Q: An arginine on one of the target's helices meets two acidic side chains of a 64-residue minibinder. The target is a Sulfurivirga nucleotidyltransferase substrate binding protein of the HI0074 family.

Target sequence: MTDYSKLARALIHLRAQYDNWRTLPESTPALIREAVQESVIHRFETAWDALWKGLKRYLQDEVGLAEVPNGPNPILRLANENQLLPSSIDEWLYYARLRVQTAHDYSEQKAQEALEAMARFIADAEKLFSVLTGTTPDAYSPTR

Starting binder: QSAFIEILQKFAREAPDLSKEEFRKKFKEILRDSDLSEDEEEDLDWILKKVMKHLEKRREESSQ

Predicted starting complex, target first:
């Protein structure tokens, strides 16, 4: 039985911190605003890594595929072939590109690009979570 | 406004007047008395460490 608790927690945490960043008062000093922005990017990286790994486990365990690749792009393409993605494969490959950009060549421009896509990513990720589990991250409870 | 943002705003107003040690002490007191979730405390700790690192660097550069 696949447990999605880590993914659920990561998605809840990302949404909460994104909402904190989005509602920062305009008077917030630049240094603090930049630090909060970096924390949102950190939570995005954590949520992304948990999401594609959770999707990999779903393909193995629930769809029952004998061989499943190990990497986000081939997992996303396989999920698309199995009609699991709630939006176009192009959107999901774009999110994967954003994750790579935050890890290897972090810059203010790349951080801003990720933040501009963040609301869209969160919505898509929560829809995918519902495809995998039948519920929302907030309502998710591991089997017992 | 969330308690997380209120804490950040309080630190933003007070940071120029506090030493690094005073800042850490006040941070611990606020966390102990707050109703923040574990996730919120983790994020606040991350943020304040980054802010303090920048403040230390600026003070070192100013006191050549």
């Amino acid at each position: 039985m696949t447990d999605y608790s880590k993914l659920a927690r990561a998605l809840i945490h990302l949404r909460a911190q994104y909402d904190n960043w989005r509602t920062l008062p305009e008077s917030t000093p630049a240094l603090i605003r930049e630090a909060v922005q970096e924390s949102v990017i950190h939570r995005f990286e954590t949520a992304w890594d948990a999401l594609w790994k959770g999707l990999k486990r779903y393909l193995q365990d629930e769809v029952g595929l004998a061989e499943v690749p190990n990497g986000p792009n081939p997992i996303l393409r396989l999920a698309n072939e199995n009609q699991l993605l709630p939006s176009s494969i192009d959107e999901w490959l774009y999110y994967a590109r954003l994750r790579v950009q935050t890890a290897h060549d972090y810059s203010e421009q790349k951080a801003q690009e990720a933040l501009e896509a963040m609301a869209r990513f969160i919505a898509d990720a929560e829809k995918l979570f519902s495809v995998l589990t039948g519920t929302t991250p907030d309502a998710y409870s591991p089997t017992r | 406004q969330s308690a997380f943002i209120e804490i950040l705003q309080k630190f933003a107003r007070e940071a120029p007047d506090l030493s690094k040690e005073e800042f850490r002490k006040k941070f611990k007191e606020i966390l102990r008395d707050s109703d923040l979730s574990e996730d919120e405390e983790e994020d606040l700790d991350w943020i304040l460490k980054k802010v303090m690192k920048h403040l230390e660097k600026r003070r070192e550069e100013s006191s050549q």

How do they fit together?

A: All structures and binding outcomes here are computer predictions, not measurements. That arginine, target R43, pairs with binder E42 and D43. The binder's third helix runs along target L31, I32, A35, V36, E38, S39 and H42, while its first helix meets target N20, T23, P25 and P29.

Q: Would a binder carrying D39A and W46F bind better or worse than the start?

A: Better, by prediction, so it becomes the running best. Both sit in the third helix. A39 still touches target H13 and adds a backbone hydrogen bond to target R43. F46 keeps tryptophan's contacts with target S39 and H42 and adds E38, although binder D43 loses target H13. The smaller ring may fit more neatly, but either substitution could account for the gain.

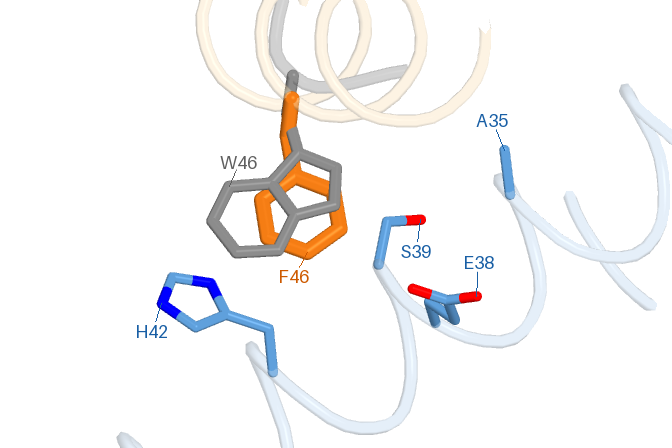
W46F, with the old side chain gray, the new one orange, and target A35, E38, S39 and H42 blue. Only one of the repeated predictions is pictured each time, with dashes for its possible hydrogen bonds; the text follows the consensus of the predictions, so the two can differ.

Q: Is it true that A12V, F46N and I47S leave binding unaffected?

A: No, predicted binding drops sharply, and the mutant has no reliable placement. A12 normally rests on target P29, while F46 and I47 cover the target helix between A35 and H42. Small polar replacements probably strip away that hydrophobic cover.

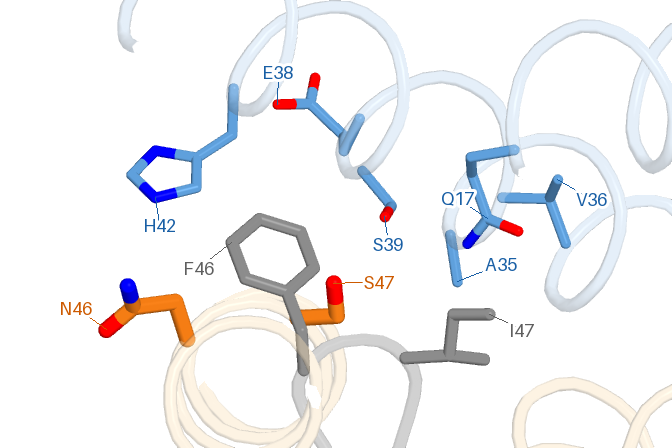
I47S and F46N near target A35, V36, E38, S39 and H42.

Q: Could F11E and A39M cost the binder some grip?

A: Yes, the modelled grip loosens greatly. The binder shifts: M39 meets target N20 and V36 instead of H13 and R43, and binder F4 moves from target Q17 and N20 to P29 and I32. Methionine may be too long for alanine's place. Position 11 has no stable target contact either way, but a charge there could disturb the binder's fold.

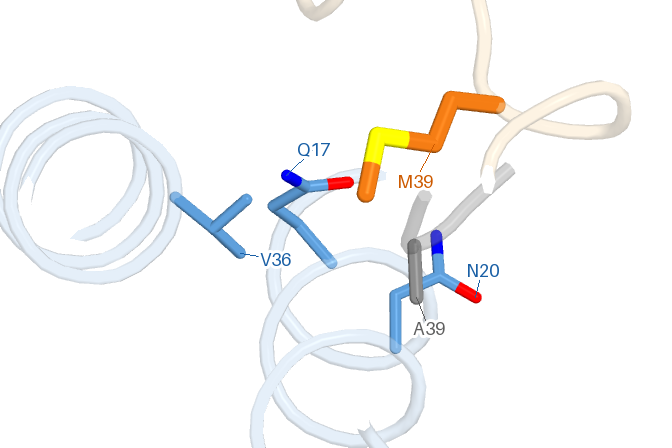
A39M near target Q17, N20 and V36, with the old binder laid onto the new pose.

Q: Is the combination S2P, A12L and D43V affinity-enhancing, affinity-reducing or neutral?

A: Strongly affinity-reducing in the prediction, with no trustworthy bound arrangement. Valine cannot keep D43's salt bridge to target R43, proline replaces a serine hydrogen-bonded to target N20, and leucine adds bulk by target P29. Any of these might contribute.

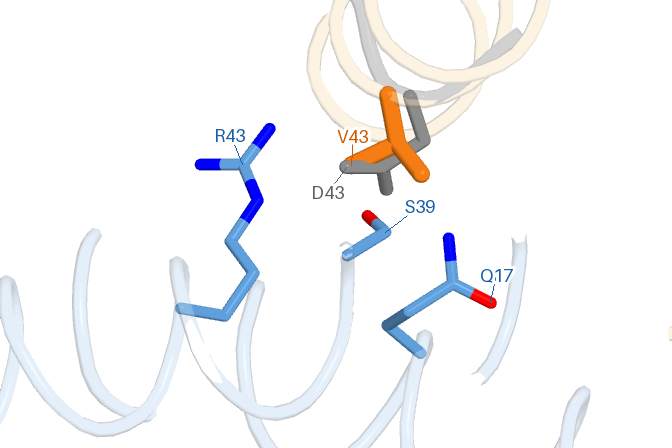
D43V beside target Q17, S39 and R43.

Q: True or false: S2T with H54R makes a weaker binder.

A: False; computed binding barely shifts, and the running best stays. R54, late in the third helix, keeps histidine's contact with target L31 and adds salt bridges to target E34 and E38. T2 loses the hydrogen bond to target N20. The effects may cancel, or both may be small.

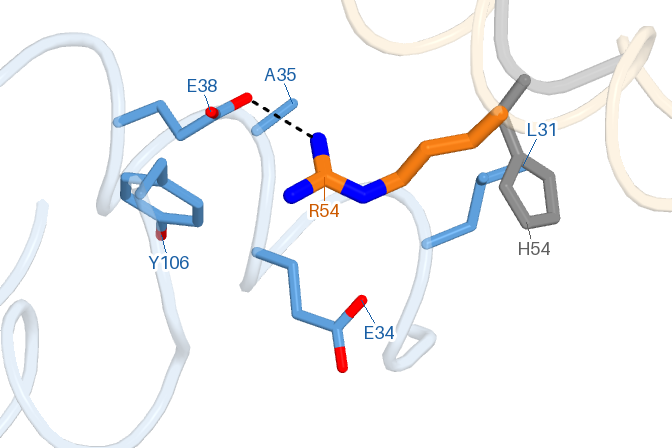
H54R among target L31, E34, A35, E38 and Y106.

Q: What does pairing F46Y with H54R do to binding?

A: It weakens predicted binding greatly. R54 again bridges to both target glutamates, and Y46 meets target E38, S39 and H42 just as phenylalanine does, so the contacts don't explain the loss. Since the previous mutant tolerates R54, suspicion falls on tyrosine's hydroxyl, which may be costly to bury.

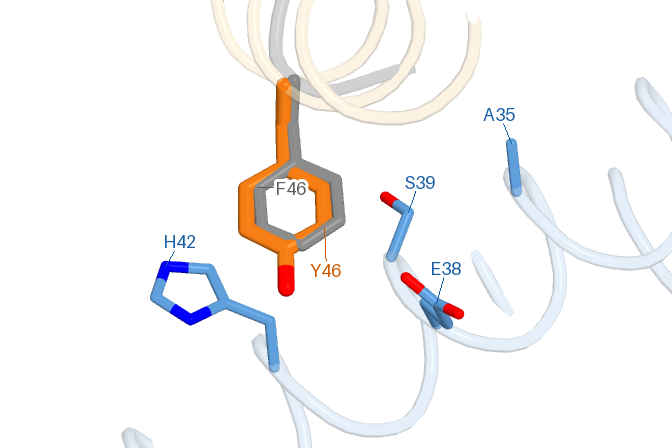
F46Y beside target A35, E38, S39 and H42.

Q: Would L8I with H54R bind better or worse than the running best?

A: Better, in the model, and both carry forward. In the first helix, L8 only grazes target L24, I32 and V36, whereas I8 settles against L24 and I32. Binder F4 also gains target V36, and R54 pairs with target E34 and E38. Closer hydrophobic packing and complementary charge plausibly work together.

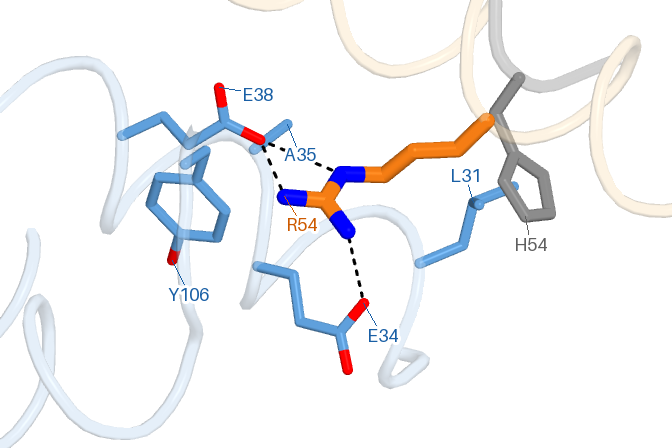
H54R with target L31, E34, A35, E38 and Y106.

Q: Is binding unaffected by I5V and A39G?

A: No, it is expected to drop. V5 keeps target P25 but trades L24 for N20. G39 retains the backbone hydrogen bond to target R43 but no longer rests on target H13, and binder F4 loses target V36. Glycine may also make the helix less stable.

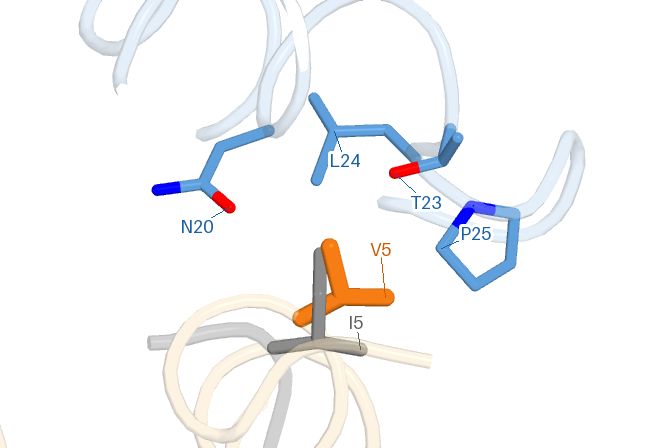
I5V near target N20, T23, L24 and P25.

Q: Could D43K and R58K loosen the binder's hold?

A: Yes, the predicted hold loosens severely, leaving no dependable pose. D43 lies against target Q17 and pairs with target R43, so lysine would bring like charges together. That seems a likelier cause than the conservative change to R58, which only brushes target L31.

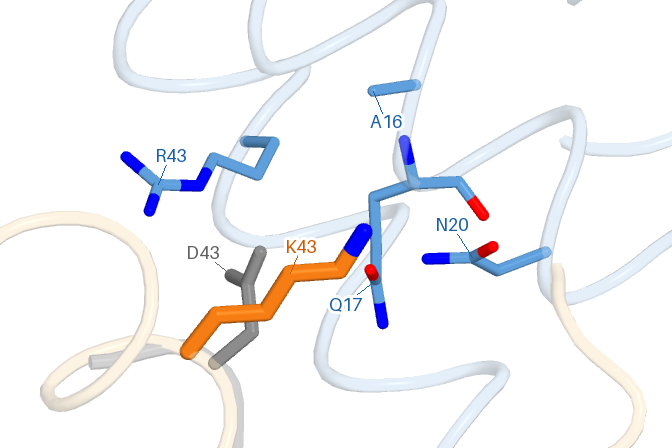
D43K near target A16, Q17, N20 and R43, with the mutant laid onto the earlier design's pose.

Q: How would you categorise I5K with A12I?

A: Affinity-neutral by prediction, so neither is kept. K5 touches target T23 instead of L24 and P25, while I12 keeps target P29 and adds T28. This edge of the interface appears accommodating, though a gain could be masking a loss.

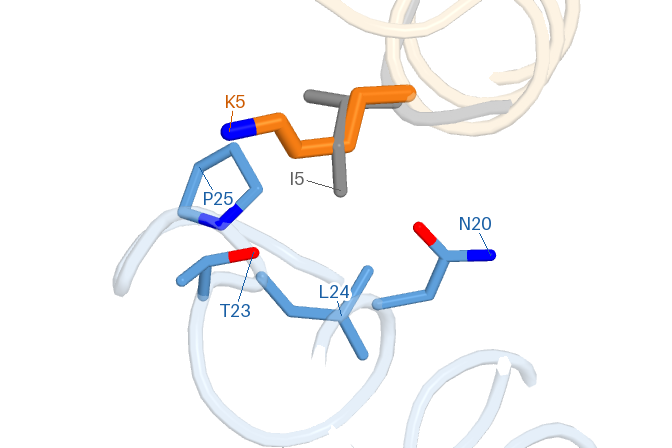
I5K beside target N20, T23, L24 and P25.

Q: True or false: V51D and R58F weaken binding.

A: True, modelled binding becomes far weaker. V51 lies against target L31 and I32, but D51 keeps only L31, and binder I47 loses target S39. F58 finds no lasting contact. A carboxylate probably suits this greasy patch poorly, shedding water without gaining a partner.

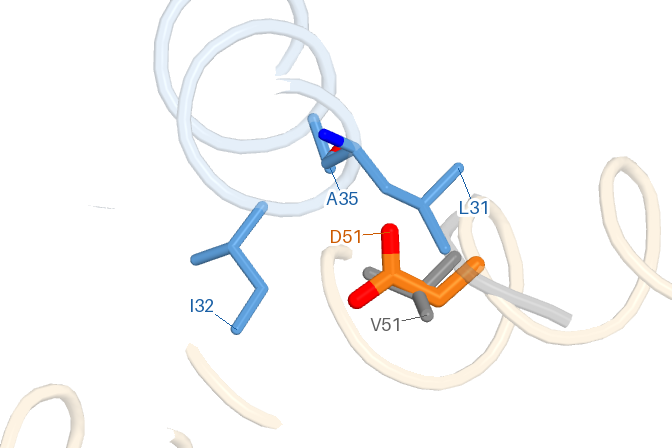
V51D facing target L31, I32 and A35.

Q: What do A12E and I47N do?

A: They greatly weaken predicted binding, and the binder's position becomes uncertain. I47 covers target A35, V36 and S39, and A12 meets target P29. Both substitutions put polar groups against largely nonpolar surfaces, a plausible reason for the loss.

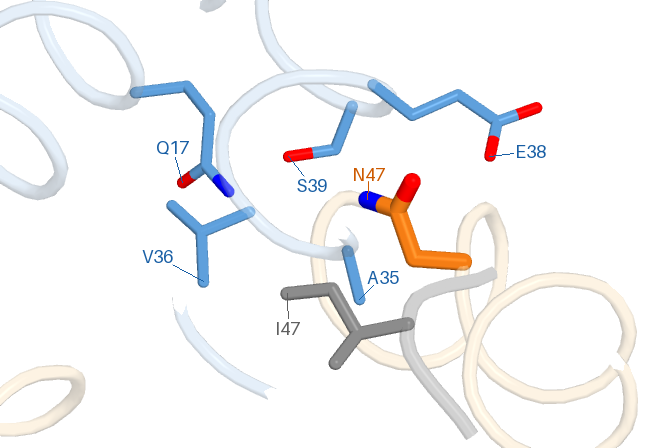
I47N near target Q17, A35, V36, E38 and S39.

Q: Would R54Y with R58I do better or worse than the running best?

A: Worse, as computed. Y54 still touches target L31, but a hydrogen bond to target E38 replaces the salt bridges to E34 and E38. I58 loses arginine's faint contact with target L31. This suggests the acidic patch prefers a positive partner.

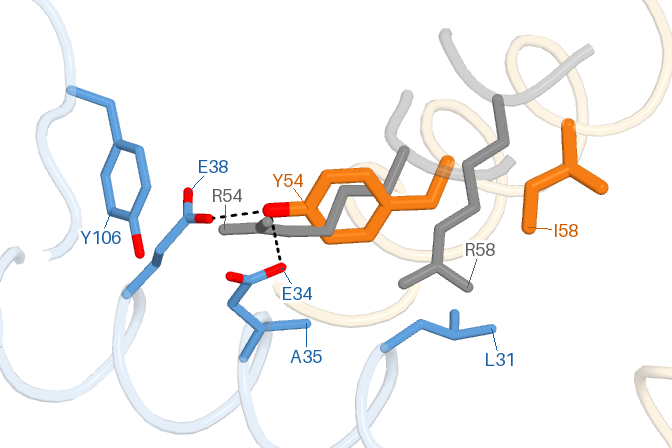
R54Y and R58I near target L31, E34, E38 and Y106.

Q: Is it true that A39Q, F46T and I47Q make no difference?

A: No, expected binding falls steeply, and no convincing complex emerges. Threonine removes the ring lying over target E38, S39 and H42, while the glutamines put longer, polar side chains by target H13, A35 and V36. Lost hydrophobic packing is a likely cause, though the effects can't be separated.

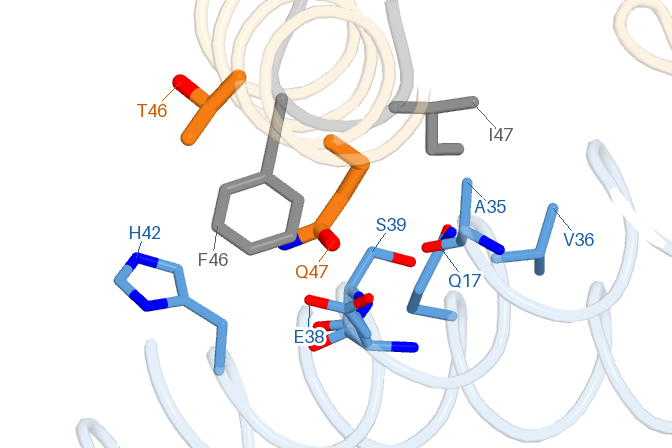
I47Q and F46T near target A35, V36, S39 and H42, with the mutant laid onto the earlier design's pose.

Q: Could A12Y, K50M and V51A cost some grip?

A: Yes, a great deal of the predicted grip. M50 still lies on target A35 and E38 but lacks lysine's salt bridge to E38. A51 scarcely reaches target L31 and I32, and binder F4 loses target V36. Y12 keeps target P29. Thinner packing, lost charge and added bulk are all possible causes.

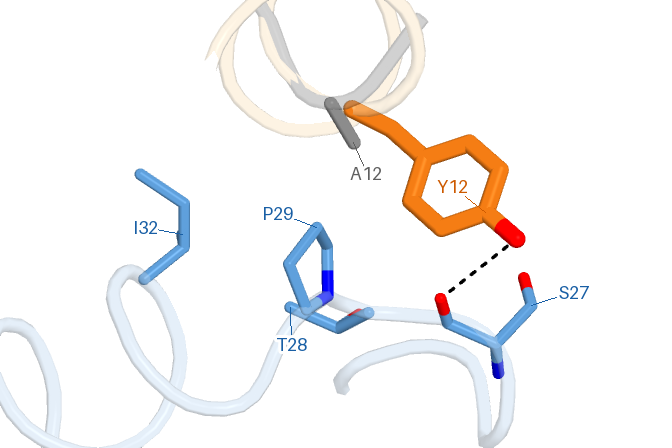
A12Y beside target S27, T28, P29 and I32.

Q: Which category fits I5L, L36A and I47V?

A: Affinity-enhancing in the model, making this the running best. L5 keeps target L24 and exchanges P25 for N20. V47 gives up target S39 but holds A35 and V36, staying hydrophobic, unlike the earlier replacements there. Binder position 36, in a loop, has no persistent target contact before or after. The contacts offer no clear reason for the gain.

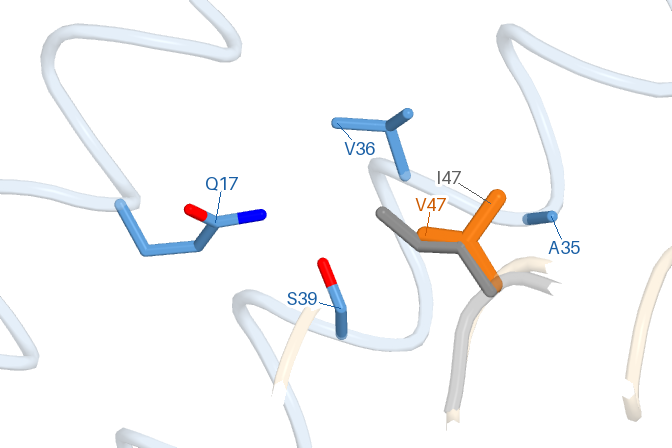
I47V near target Q17, A35, V36 and S39.

Q: True or false: F11L, L48K and K50I make a weaker binder.

A: False, it is predicted to be stronger, and all three carry forward. I50 rests on target A35 and E38 without the salt bridge, so that bridge appears dispensable. L11 only skims target I32, where F11 makes fuller contact, and binder V51 loses that residue. Neither L48 nor K48 steadily engages the target. These losses don't explain the improvement; isoleucine may simply suit the surface around target A35.

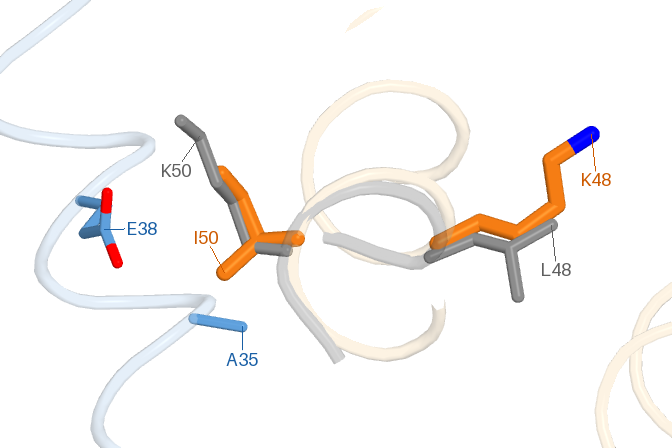
K50I and L48K with target A35 and E38.

Q: What happens to binding with L5Y, F46Y and R54E?

A: It weakens sharply in the prediction. E54 keeps target L31 but loses both salt bridges, bringing negative charge near target E34 and E38. Y5 leaves target N20 and L24 for P25. Y46 keeps phenylalanine's contacts, yet once more features in a large loss.

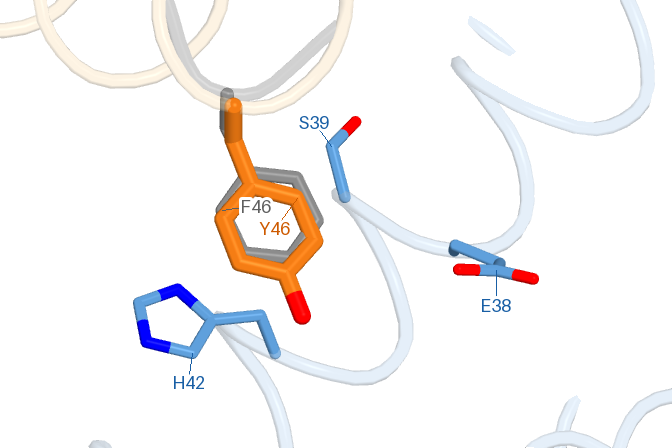
F46Y against target E38, S39 and H42.

Q: Which design comes out best overall?

A: The one combining I5L, L8I, F11L, L36A, D39A, W46F, I47V, L48K, K50I and H54R. It is predicted to bind far better than the start, with a confidently modelled interface.

Final sequence: QSAFLEIIQKLAREAPDLSKEEFRKKFKEILRDSDASEAEEEDLDFVKKIVMKRLEKRREESSQ

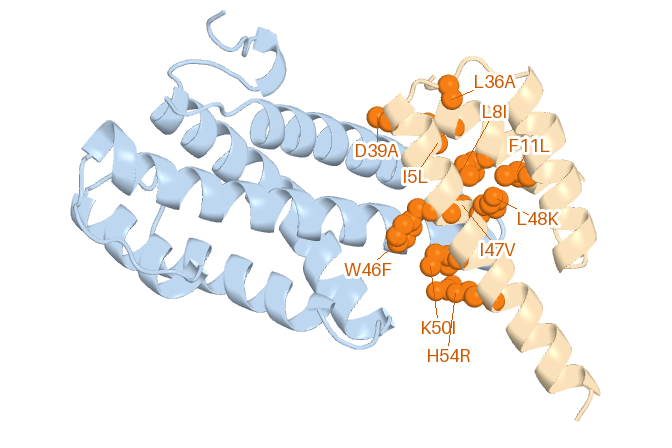
The whole final complex, with the target pale blue, the binder pale orange, and side chains that differ from the start as orange spheres.

Q: What does this target want from a binder?

A: The predictions favor a hydrophobic stripe along the binder's third helix: phenylalanine at 46 over target E38, S39 and H42, and branched aliphatic residues at 47, 50 and 51 against target V36, A35 and L31. Complementary charges flank it, with binder E42 and D43 facing target R43, and binder R54 facing target E34 and E38. Alanine suits position 39, beside target H13. On the first helix, nonpolar F4, L5 and I8 cover target N20, L24, I32 and V36.

They disfavor polar residues at 46, 47 and 51, tyrosine at 46, losing the acid at 43 or the positive charge at 54, and glycine or long side chains at 39. Because every mutant combines substitutions, each of these preferences remains an inference.